# Reading an antibody interface on a cytidyltransferase-like protein

The target was a cytidyltransferase-like domain-containing protein, and the sequence used may represent only one domain of it.

Target sequence: MKYSMFVGRWQPLHKGHLWLINERLKEGKNVWLAIRDVKPDENNPWTAEEIEKMIHEGELKDLISDGRVVTSIIPDIESINYGRGVGYDIIEHIPPNEIGEISATSIRDQMRKDGKL

The site was mostly helical, with a hydrophobic patch bordered by acidic and basic side chains. The binder was an antibody Fv.

Starting binder sequences: VH: EVQLLESGGGLVQPGGSLRLSCAASGFTFDLYSMSWVRQAPGKGLEWVSSITFLLDLIYYADSVKGRFTISRDNSKNTLYLQMNSLRAEDTAVYYCARLLGLFAGGSDDEPVWGQGTTVTVSS VL: QAVLTQPASLSASPGASASLTCTLRSGINVGRYSIYWYQQKPGSPPQYLLRYYSDSFKQQGSGVPSRFSGSKDASANAGILLISGLQSEDEADYYCMIHHKSAYVFGGGTKLTVL

A model of the two together, with the target as the first chain:
């Protein structure tokens, strides 16, 4: 079984991320969300375990139950390295402008203004 | 401001058909799963059908399978429910709802209900 | 056997607290579900109150007073809606909901009377 991997902090997972994931799902691919285990700070207010639970309880819940999406917590990374013939594609997804403007920073800022973070 | 506005209800005879519409505004409609929920007079809430954002997967309550068809038109921000072979027990207020959101906070991430549209199936 | 069971009615005095239960069917573990709560007054659509999965994963609905809170009783396999400092305006029907096997499942509702 092969997976389309997405690597991120997901602080938090948002609609823009879901749009990207859906592009692979529409092509019949299974998706692996790798969650970087970052130290909690102002830009990473949730632990990786909390992020994983948030992902499992959202729009991806049924797809995770069906095995179309899997999650795992990975050590934090500083680079991704490859040589010739890695055997997988590296794909950039470019969303429409309104989707690309969605940001985790803006979401966290709004949550703090609302007293929810 | 997130809003859902249903239309298309009315009086219909058993065996008849109606098409409900739900106009959505104030959020990026095509990034959310959408649902229909109904409430018969004096009764509780009953989920009817959902269409998901991810893969446009469609689910129905057993009571409506084969008779009702949910659909959406993302270019018009509109959810539909085609109801065929209507029965007296389908008499209810039909609500359009966004029941599942992202669990990261913000007003975009909580359930939202429309005002409902009334369907009466009677001879 | 219903997936979610709520008592049909509950009465409490102004200023008191009401504890509304939402019991999941045997074999469905409350610990694995977000429990959504809605308030409905006659002639109006349901209004979202809150959801509760855990103390670290919960959400208060916009404009919902803090006297409404959620919890779980694992030994009773139940979600709980607590309404403290009851006011006459809290008299309403209350529904719980879960997202289970791609369906949304509602409890039968509890009519809360404030006397």
């Amino acid at each position: 079984m092969k997976y389309s991997m997405f690597v991120g902090r997901w602080q938090p997972l948002h609609k823009g991320h879901l749009w990207l994931i859906n592009e692979r799902l529409k092509e019949g691919k299974n998706v692996w969300l790798a969650i970087r285990d970052v130290k909690p700070d102002e830009n990473n207010p949730w632990t990786a375990e909390e992020i994983e639970k948030m992902i499992h309880e959202g729009e991806l819940k049924d797809l995770i139950s069906d095995g179309r999406v899997v999650t795992s917590i990975i050590p934090d990374i500083e680079s991704i390295n490859y040589g010739r013939g890695v055997g997988y594609d590296i794909i950039e997804h470019i969303p429409p402008n309104e989707i690309g403007e969605i940001s985790a920073t803006s979401i966290r800022d709004q949550m703090r203004k609302d007293g929810k973070l | 401001e997130v809003q859902l506005l249903e239309s298309g209800g009315g009086l219909v005879q058993p065996g008849g058909s109606l098409r409900l519409s739900c106009a959505a505004s104030g959020f990026t409609f095509d990034l959310y799963s959408m649902s229909w929920v109904r409430q018969a007079p004096g009764k509780g809430l009953e989920w009817v059908s959902s269409i998901t954002f991810l893969l446009d997967l469609i689910y129905y309550a057993d009571s409506v399978k084969g008779r009702f068809t949910i659909s959406r038109d993302n270019s018009k921000n509109t959810l539909y429910l085609q109801m065929n072979s209507l029965r007296a027990e389908d008499t209810a207020v039909y609500y359009c709802a966004r029941l599942l959101g992202l669990f990261a906070g913000g007003s975009d991430d909580e359930p939202v209900w429309g005002q409902g549209t009334t369907v009466t199936v009677s001879s | 056997q219903a997936v979610l069971t709520q008592p049909a009615s509950l009465s409490a005095s102004p200023g008191a607290s009401a504890s509304l239960t939402c019991t999941l069917r045997s074999g469905i573990n409350v610990g694995r579900y977000s429990i959504y709560w809605y308030q409905q007054k006659p002639g109006s659509p349901p209004q979202y109150l809150l959801r509760y999965y855990s103390d670290s994963f919960k959400q208060q609905g916009s404009g919902v007073p803090s006297r409404f809170s959620g919890s779980k009783d694992a030994s009773a396999n139940a979600g709980i809606l607590l309404i403290s400092g009851l006011q006459s305006e809290d008299e309403a029907d209350y529904y719980c909901m879960i997202h289970h096997k791609s369906a949304y499942v509602f409890g039968g509702g509890t009519k809360l009377t404030v006397l």

All structures and binding outcomes described here came from computation, and none from measurement. Binder residues carry H: for the heavy chain or L: for the light chain, while target residues have no prefix. Numbering runs sequentially along each chain, without an antibody numbering scheme.

In the starting model, CDR-H2 lay against target L18, N22, L25 and L63, CDR-H1 met K15 and I99, and CDR-H3 reached K15, G58 and E59. The light chain contacted K53, M54, E57, K61 and D62. Each design was built from, and compared with, the best one so far, called the incumbent.

## Design 1: L:R32K

With L:R32K, the antibody was predicted to bind better and became the incumbent. Both arginine and lysine at this CDR-L1 position only grazed E57 and K61, and the positive charge was preserved. Elsewhere, H:L102 lost its packing against L18. These contacts did not explain the gain.

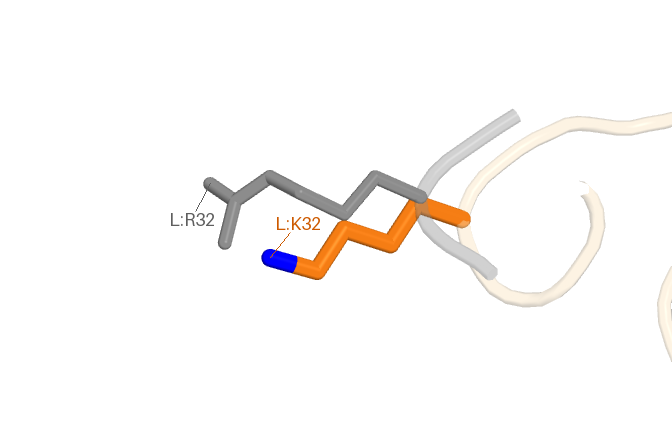
The L:R32K replacement, with no target residue near enough to draw; close-ups show old side chains in gray, new ones in orange and target residues in blue. Dashes in these pictures mark polar contacts in a single prediction; a bond that most other predictions lack is treated as absent in the text.

## Design 2: H:L102H + H:F103D

Computed binding went up with H:L102H + H:F103D, and both CDR-H3 replacements were kept. H:H102 stayed at the fringe of G58 and E59, much like the incumbent's leucine. H:F103 had only brushed M54, whereas H:D103 rested against H14 and K15 and hydrogen-bonded to the K15 backbone.

Elsewhere, H:D108 gained a salt bridge to K116 but approached the like-charged D114, and light-chain hydrogen bonds to E57 and K116 disappeared. An acid near K15 was plausibly favorable, although the pair did not isolate its effect.

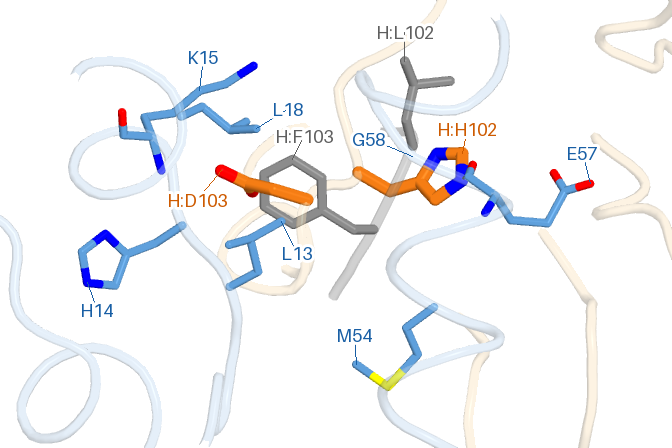
H:L102H + H:F103D, with target L13, H14, K15, L18, M54, E57 and G58.

## Design 3: L:K32R

The reversion L:K32R was predicted to bind far worse and was discarded. Lysine had skimmed E57, and arginine skimmed E57 and K61. The preference for lysine agreed with design 1, but such marginal contacts again offered no reason for it.

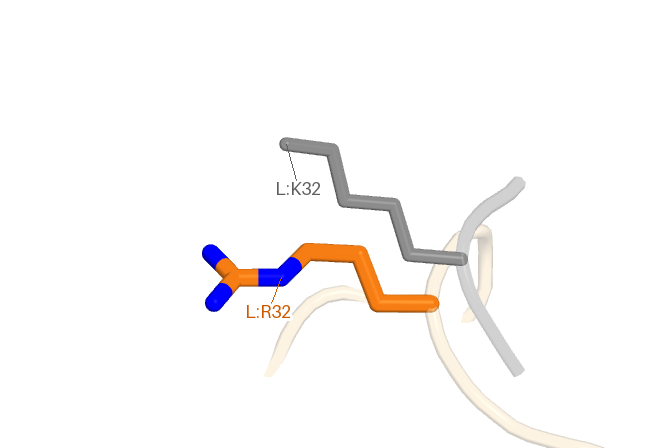
L:K32R, with no target residue close enough to be shown.

## Design 4: H:L54R

H:L54R was predicted to diminish binding sharply, so the incumbent stood. The CDR-H2 leucine had nestled among L18, N22, E59, L60 and L63. The arginine variant could not be placed reliably, leaving its contacts unknown. A long, charged side chain probably fitted poorly among the target's leucines, where burial would strip away its water.

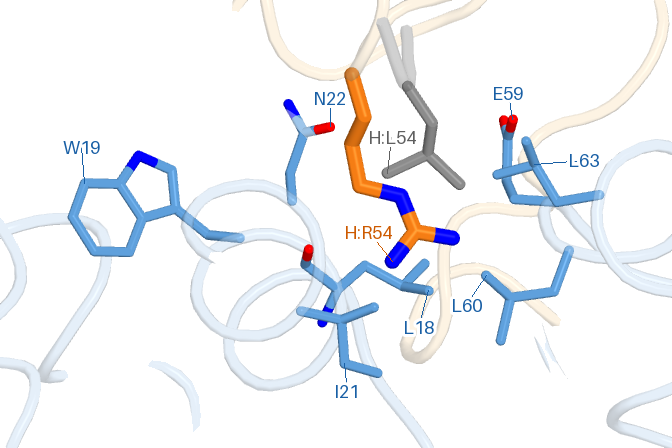
H:L54R laid onto the earlier design's pose, with target L18, W19, I21, N22, E59, L60 and L63.

## Design 5: H:A104L

Computed binding went down with H:A104L, and alanine stayed. This CDR-H3 residue had made glancing contact with L13 and M54, while leucine packed against G58. The added contact did not account for the loss, though the extra bulk may have suited the loop poorly.

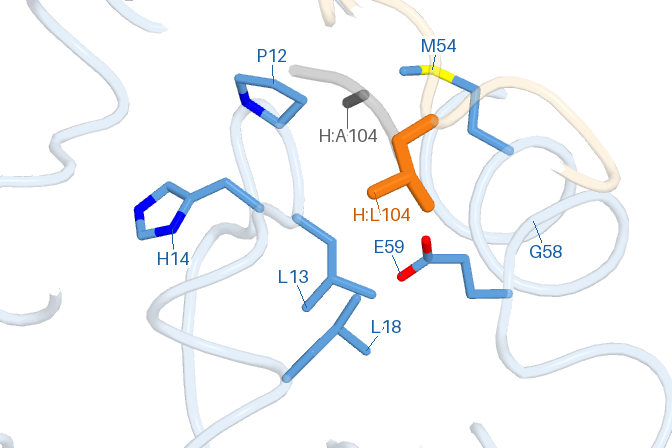
H:A104L, with target residues including L13, M54 and G58.

## Design 6: H:F53W

H:F53W was predicted to boost binding and was carried forward. Phenylalanine in CDR-H2 had packed against L18. Tryptophan spread across K15, L18 and W19 and hydrogen-bonded to E59, with a backbone hydrogen bond to N22 as well.

The indole offered a broader hydrophobic face and an NH donor, a likely match for a greasy patch beside an acid. H:H102 also gained packing against K61. Meanwhile, H:L54 lost its packing against L60, and the hydrogen bonds from H:S33 to E59 and L:S34 to E57 were lost.

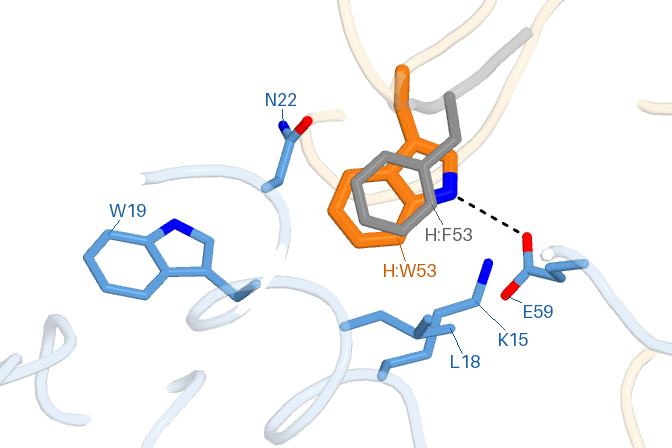
H:F53W, with target K15, L18, W19, N22 and E59.

## Design 7: H:H102L

The H:H102L design was predicted to bind worse and was set aside. Histidine had lain against G58, E59 and K61, whereas leucine made only faint contact with E57, G58 and E59. In this version of CDR-H3, the looser fit probably explained the decline.

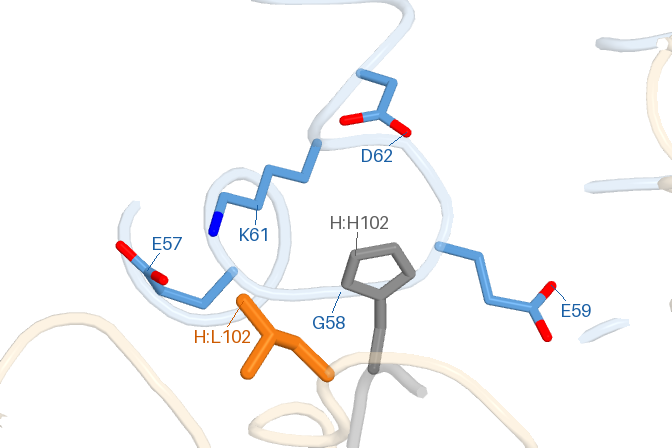
H:H102L, with target E57, G58, E59, K61 and D62.

## Design 8: L:Y33D

L:Y33D left computed binding about the same, and the incumbent was retained. The CDR-L1 tyrosine had no consistent target contact, while aspartate formed a salt bridge with K61. The cost of partly desolvating the charges may have offset their attraction.

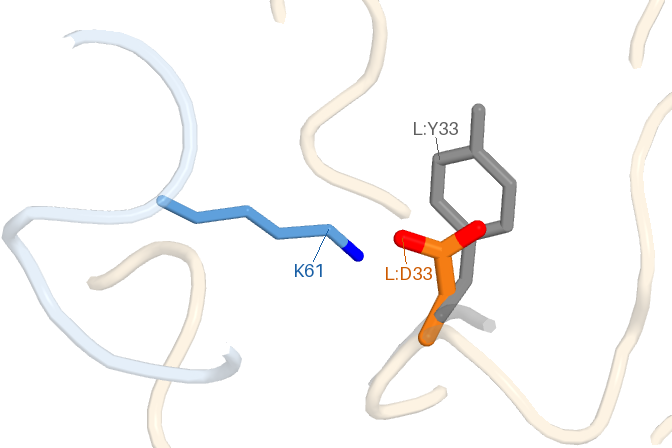
L:Y33D, with target K61.

## Design 9: H:L99G + H:H102L + L:Y33D

Together, H:L99G + H:H102L + L:Y33D were predicted to boost binding, giving a new incumbent. Neither leucine nor glycine at H:99 in CDR-H3 held a lasting contact with the target. H:L102 kept histidine's packing against G58, gave up that against E59 and K61, and formed a backbone-to-backbone hydrogen bond with E59. L:D33 again paired with K61. Elsewhere, L:Y53 gained packing against K53, L:F57 against E57, and L:H99 a hydrogen bond to D62.

Separately, H:H102L had lowered computed binding and L:Y33D had been neutral. Glycine may have let the loop settle differently, but it was never tested alone, so the gain belonged to the combination.

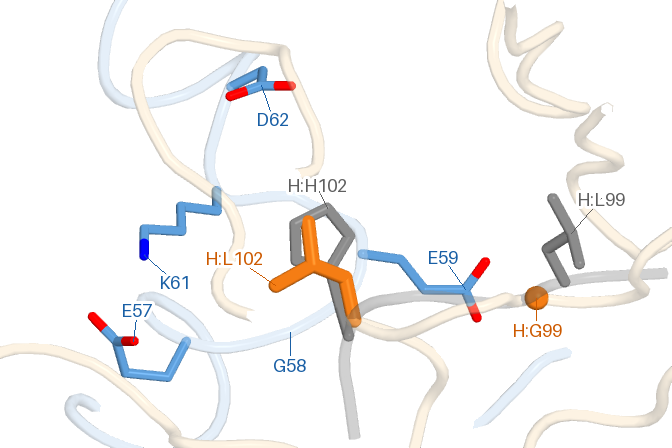
H:L99G + H:H102L, with target E57, G58, E59, K61 and D62.

## Design 10: L:F57R

After L:F57R, computed binding went down, and phenylalanine was kept. The CDR-L2 ring had covered M54 and E57, and arginine exchanged that packing for a salt bridge to E57. L:Y53 also gained a hydrogen bond to E57, and H:L102 gained packing against K61. The aromatic contact was apparently worth more than these additions.

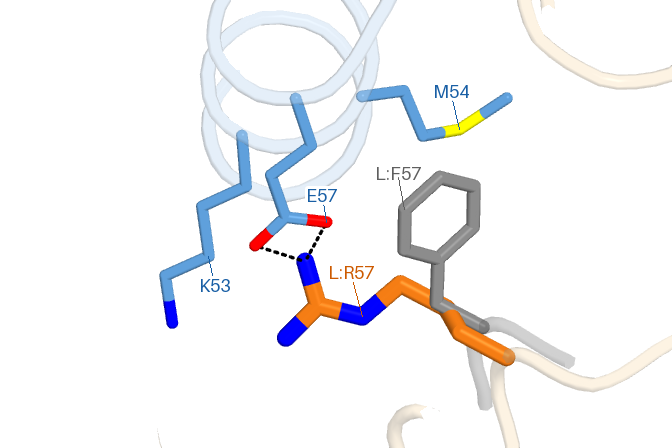
L:F57R, with target K53, M54 and E57.

## Design 11: H:L102R

H:L102R was predicted to diminish binding and was not adopted. The packing against G58 and backbone hydrogen bond with E59 disappeared, and arginine lay against K61, bringing positive charges together. Both repulsion and the lost contacts may have contributed.

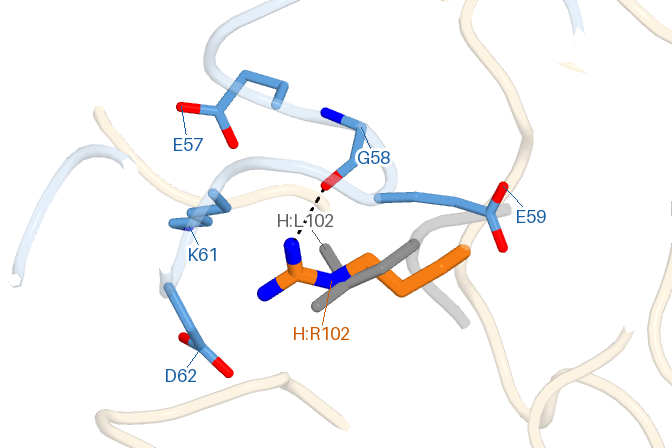
H:L102R, with target E57, G58, E59, K61 and D62.

## Design 12: H:L31F + L:S34N + L:F57S

The design carrying H:L31F + L:S34N + L:F57S was predicted to bind far worse and was dropped. In CDR-H1, H:F31 kept the backbone hydrogen bond to K15 and the contact with I99, but its other packing shifted from K15 to W19. In CDR-L1, L:N34 packed against and hydrogen-bonded to E57, which serine had scarcely reached. L:S57 retained little of the ring's contact with M54 and E57.

H:L54 also lost packing against E59, and H:L102 against G58. Removing the L:F57 ring plausibly hurt, as in design 10, but no single replacement could be blamed.

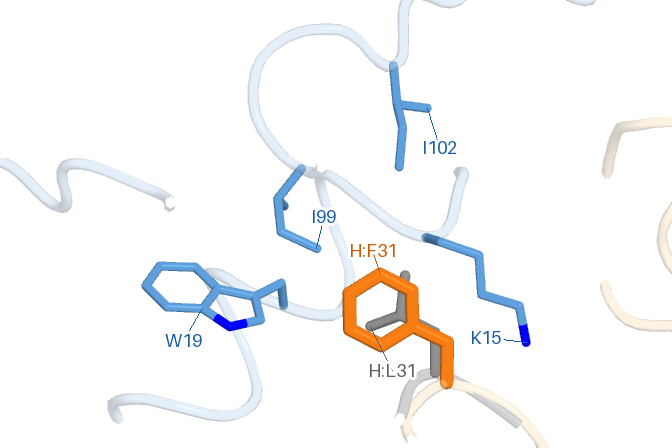
H:L31F, with target K15, W19, I99 and I102.

## Design 13: L:S56R

Computed binding was essentially unchanged by L:S56R, so serine remained. It had just reached E50 from CDR-L2, whereas arginine formed a salt bridge with E50 and a hydrogen bond to the P45 backbone. The neighboring L:F57 moved its packing from E57 to E50 and K53, and H:L102 picked up K61. The new polar contacts may have been offset by desolvation or by this rearrangement.

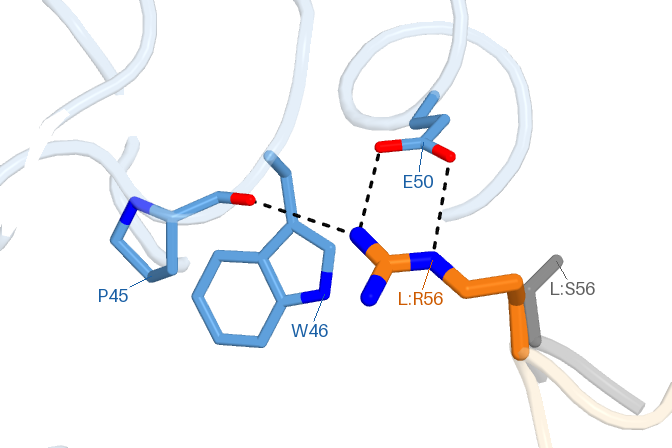
L:S56R, with target P45, W46 and E50.

## Design 14: L:Y53N

The L:Y53N design was predicted to bind about as well as the incumbent and did not displace it. Tyrosine in CDR-L2 had rested against K53 and E57, while asparagine hydrogen-bonded to K53. H:L57 gained packing against L63, as did H:L102 and L:H99 against K61, while H:W53 lost its packing against K15. These exchanges seemed to balance.

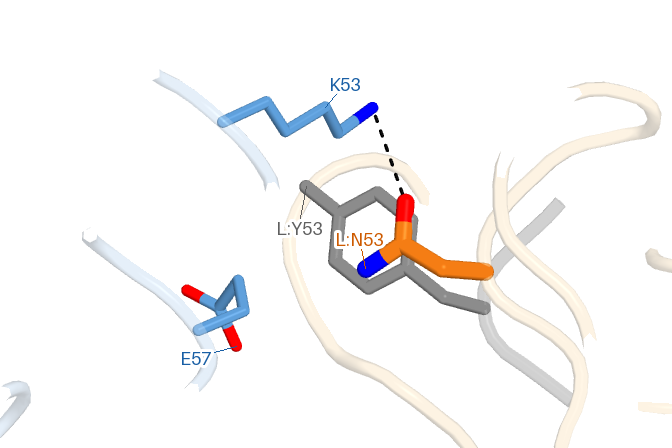
L:Y53N, with target K53 and E57.

## Design 15: H:D109R

With H:D109R, computed binding went down steeply, and the replacement was rejected. The CDR-H3 aspartate had only brushed K15, while arginine made a salt bridge with E59. That contact did not explain the loss, although reversing a charge near K15 might have disturbed the local electrostatics or the loop.

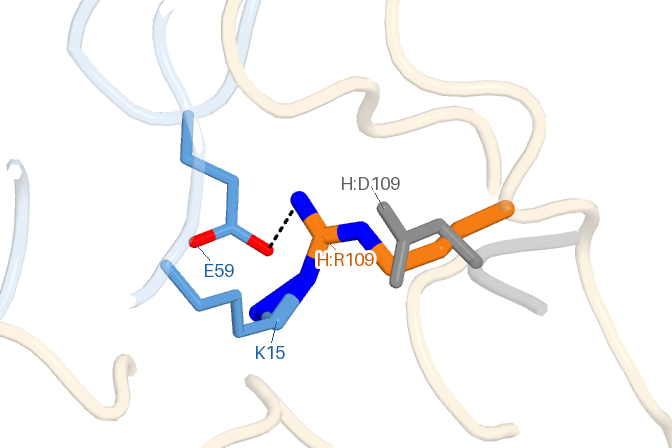
H:D109R, with target K15 and E59.

## The best design

Design 9 was the best overall and was predicted to bind far better than the starting antibody. It carried H:F53W + H:L99G + H:F103D + L:R32K + L:Y33D, with H:102 back at its original leucine. Its interface was modelled with confidence.

Final binder sequences: VH: EVQLLESGGGLVQPGGSLRLSCAASGFTFDLYSMSWVRQAPGKGLEWVSSITWLLDLIYYADSVKGRFTISRDNSKNTLYLQMNSLRAEDTAVYYCARGLGLDAGGSDDEPVWGQGTTVTVSS VL: QAVLTQPASLSASPGASASLTCTLRSGINVGKDSIYWYQQKPGSPPQYLLRYYSDSFKQQGSGVPSRFSGSKDASANAGILLISGLQSEDEADYYCMIHHKSAYVFGGGTKLTVL

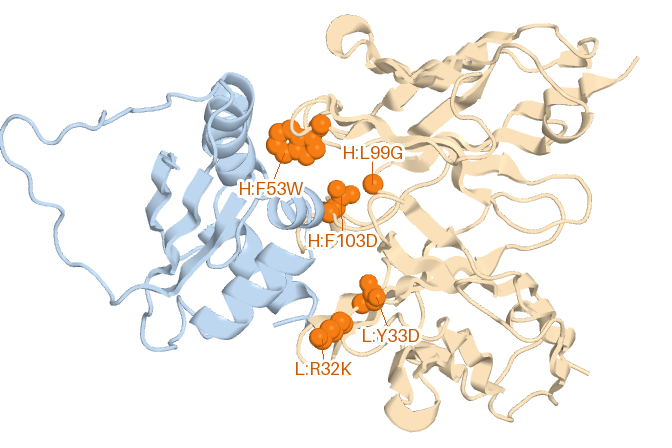
The whole final complex, with the target in pale blue, the binder in pale orange and side chains that differ from the start as orange spheres.

## What this target wanted from a binder

The predictions favored a hydrophobic CDR-H2. Tryptophan at H:53 covered K15, L18 and W19 and hydrogen-bonded to E59, while leucines at H:54 and H:55 extended the contact toward L63 and L25. H:L31 and H:Y32 packed against K15, and an aromatic ring at L:57 covered M54 and E57.

Around this core, the favored design paired acids with target lysines, H:D103 with K15 and L:D33 with K61, although both were adopted only in combinations. L:H99 hydrogen-bonded to D62. Leucine at H:102 was favored alongside H:G99 and L:D33, but histidine did better without them. Lysine was preferred to arginine at L:32, while L:53 and L:56 tolerated the polar replacements tried.

The predictions disfavored arginine at H:54, H:102, H:109 and L:57, and leucine in place of the small H:A104. A new salt bridge from a single replacement never sufficed to raise computed binding, so the models favored preserving the hydrophobic packing and judging each charge in its setting.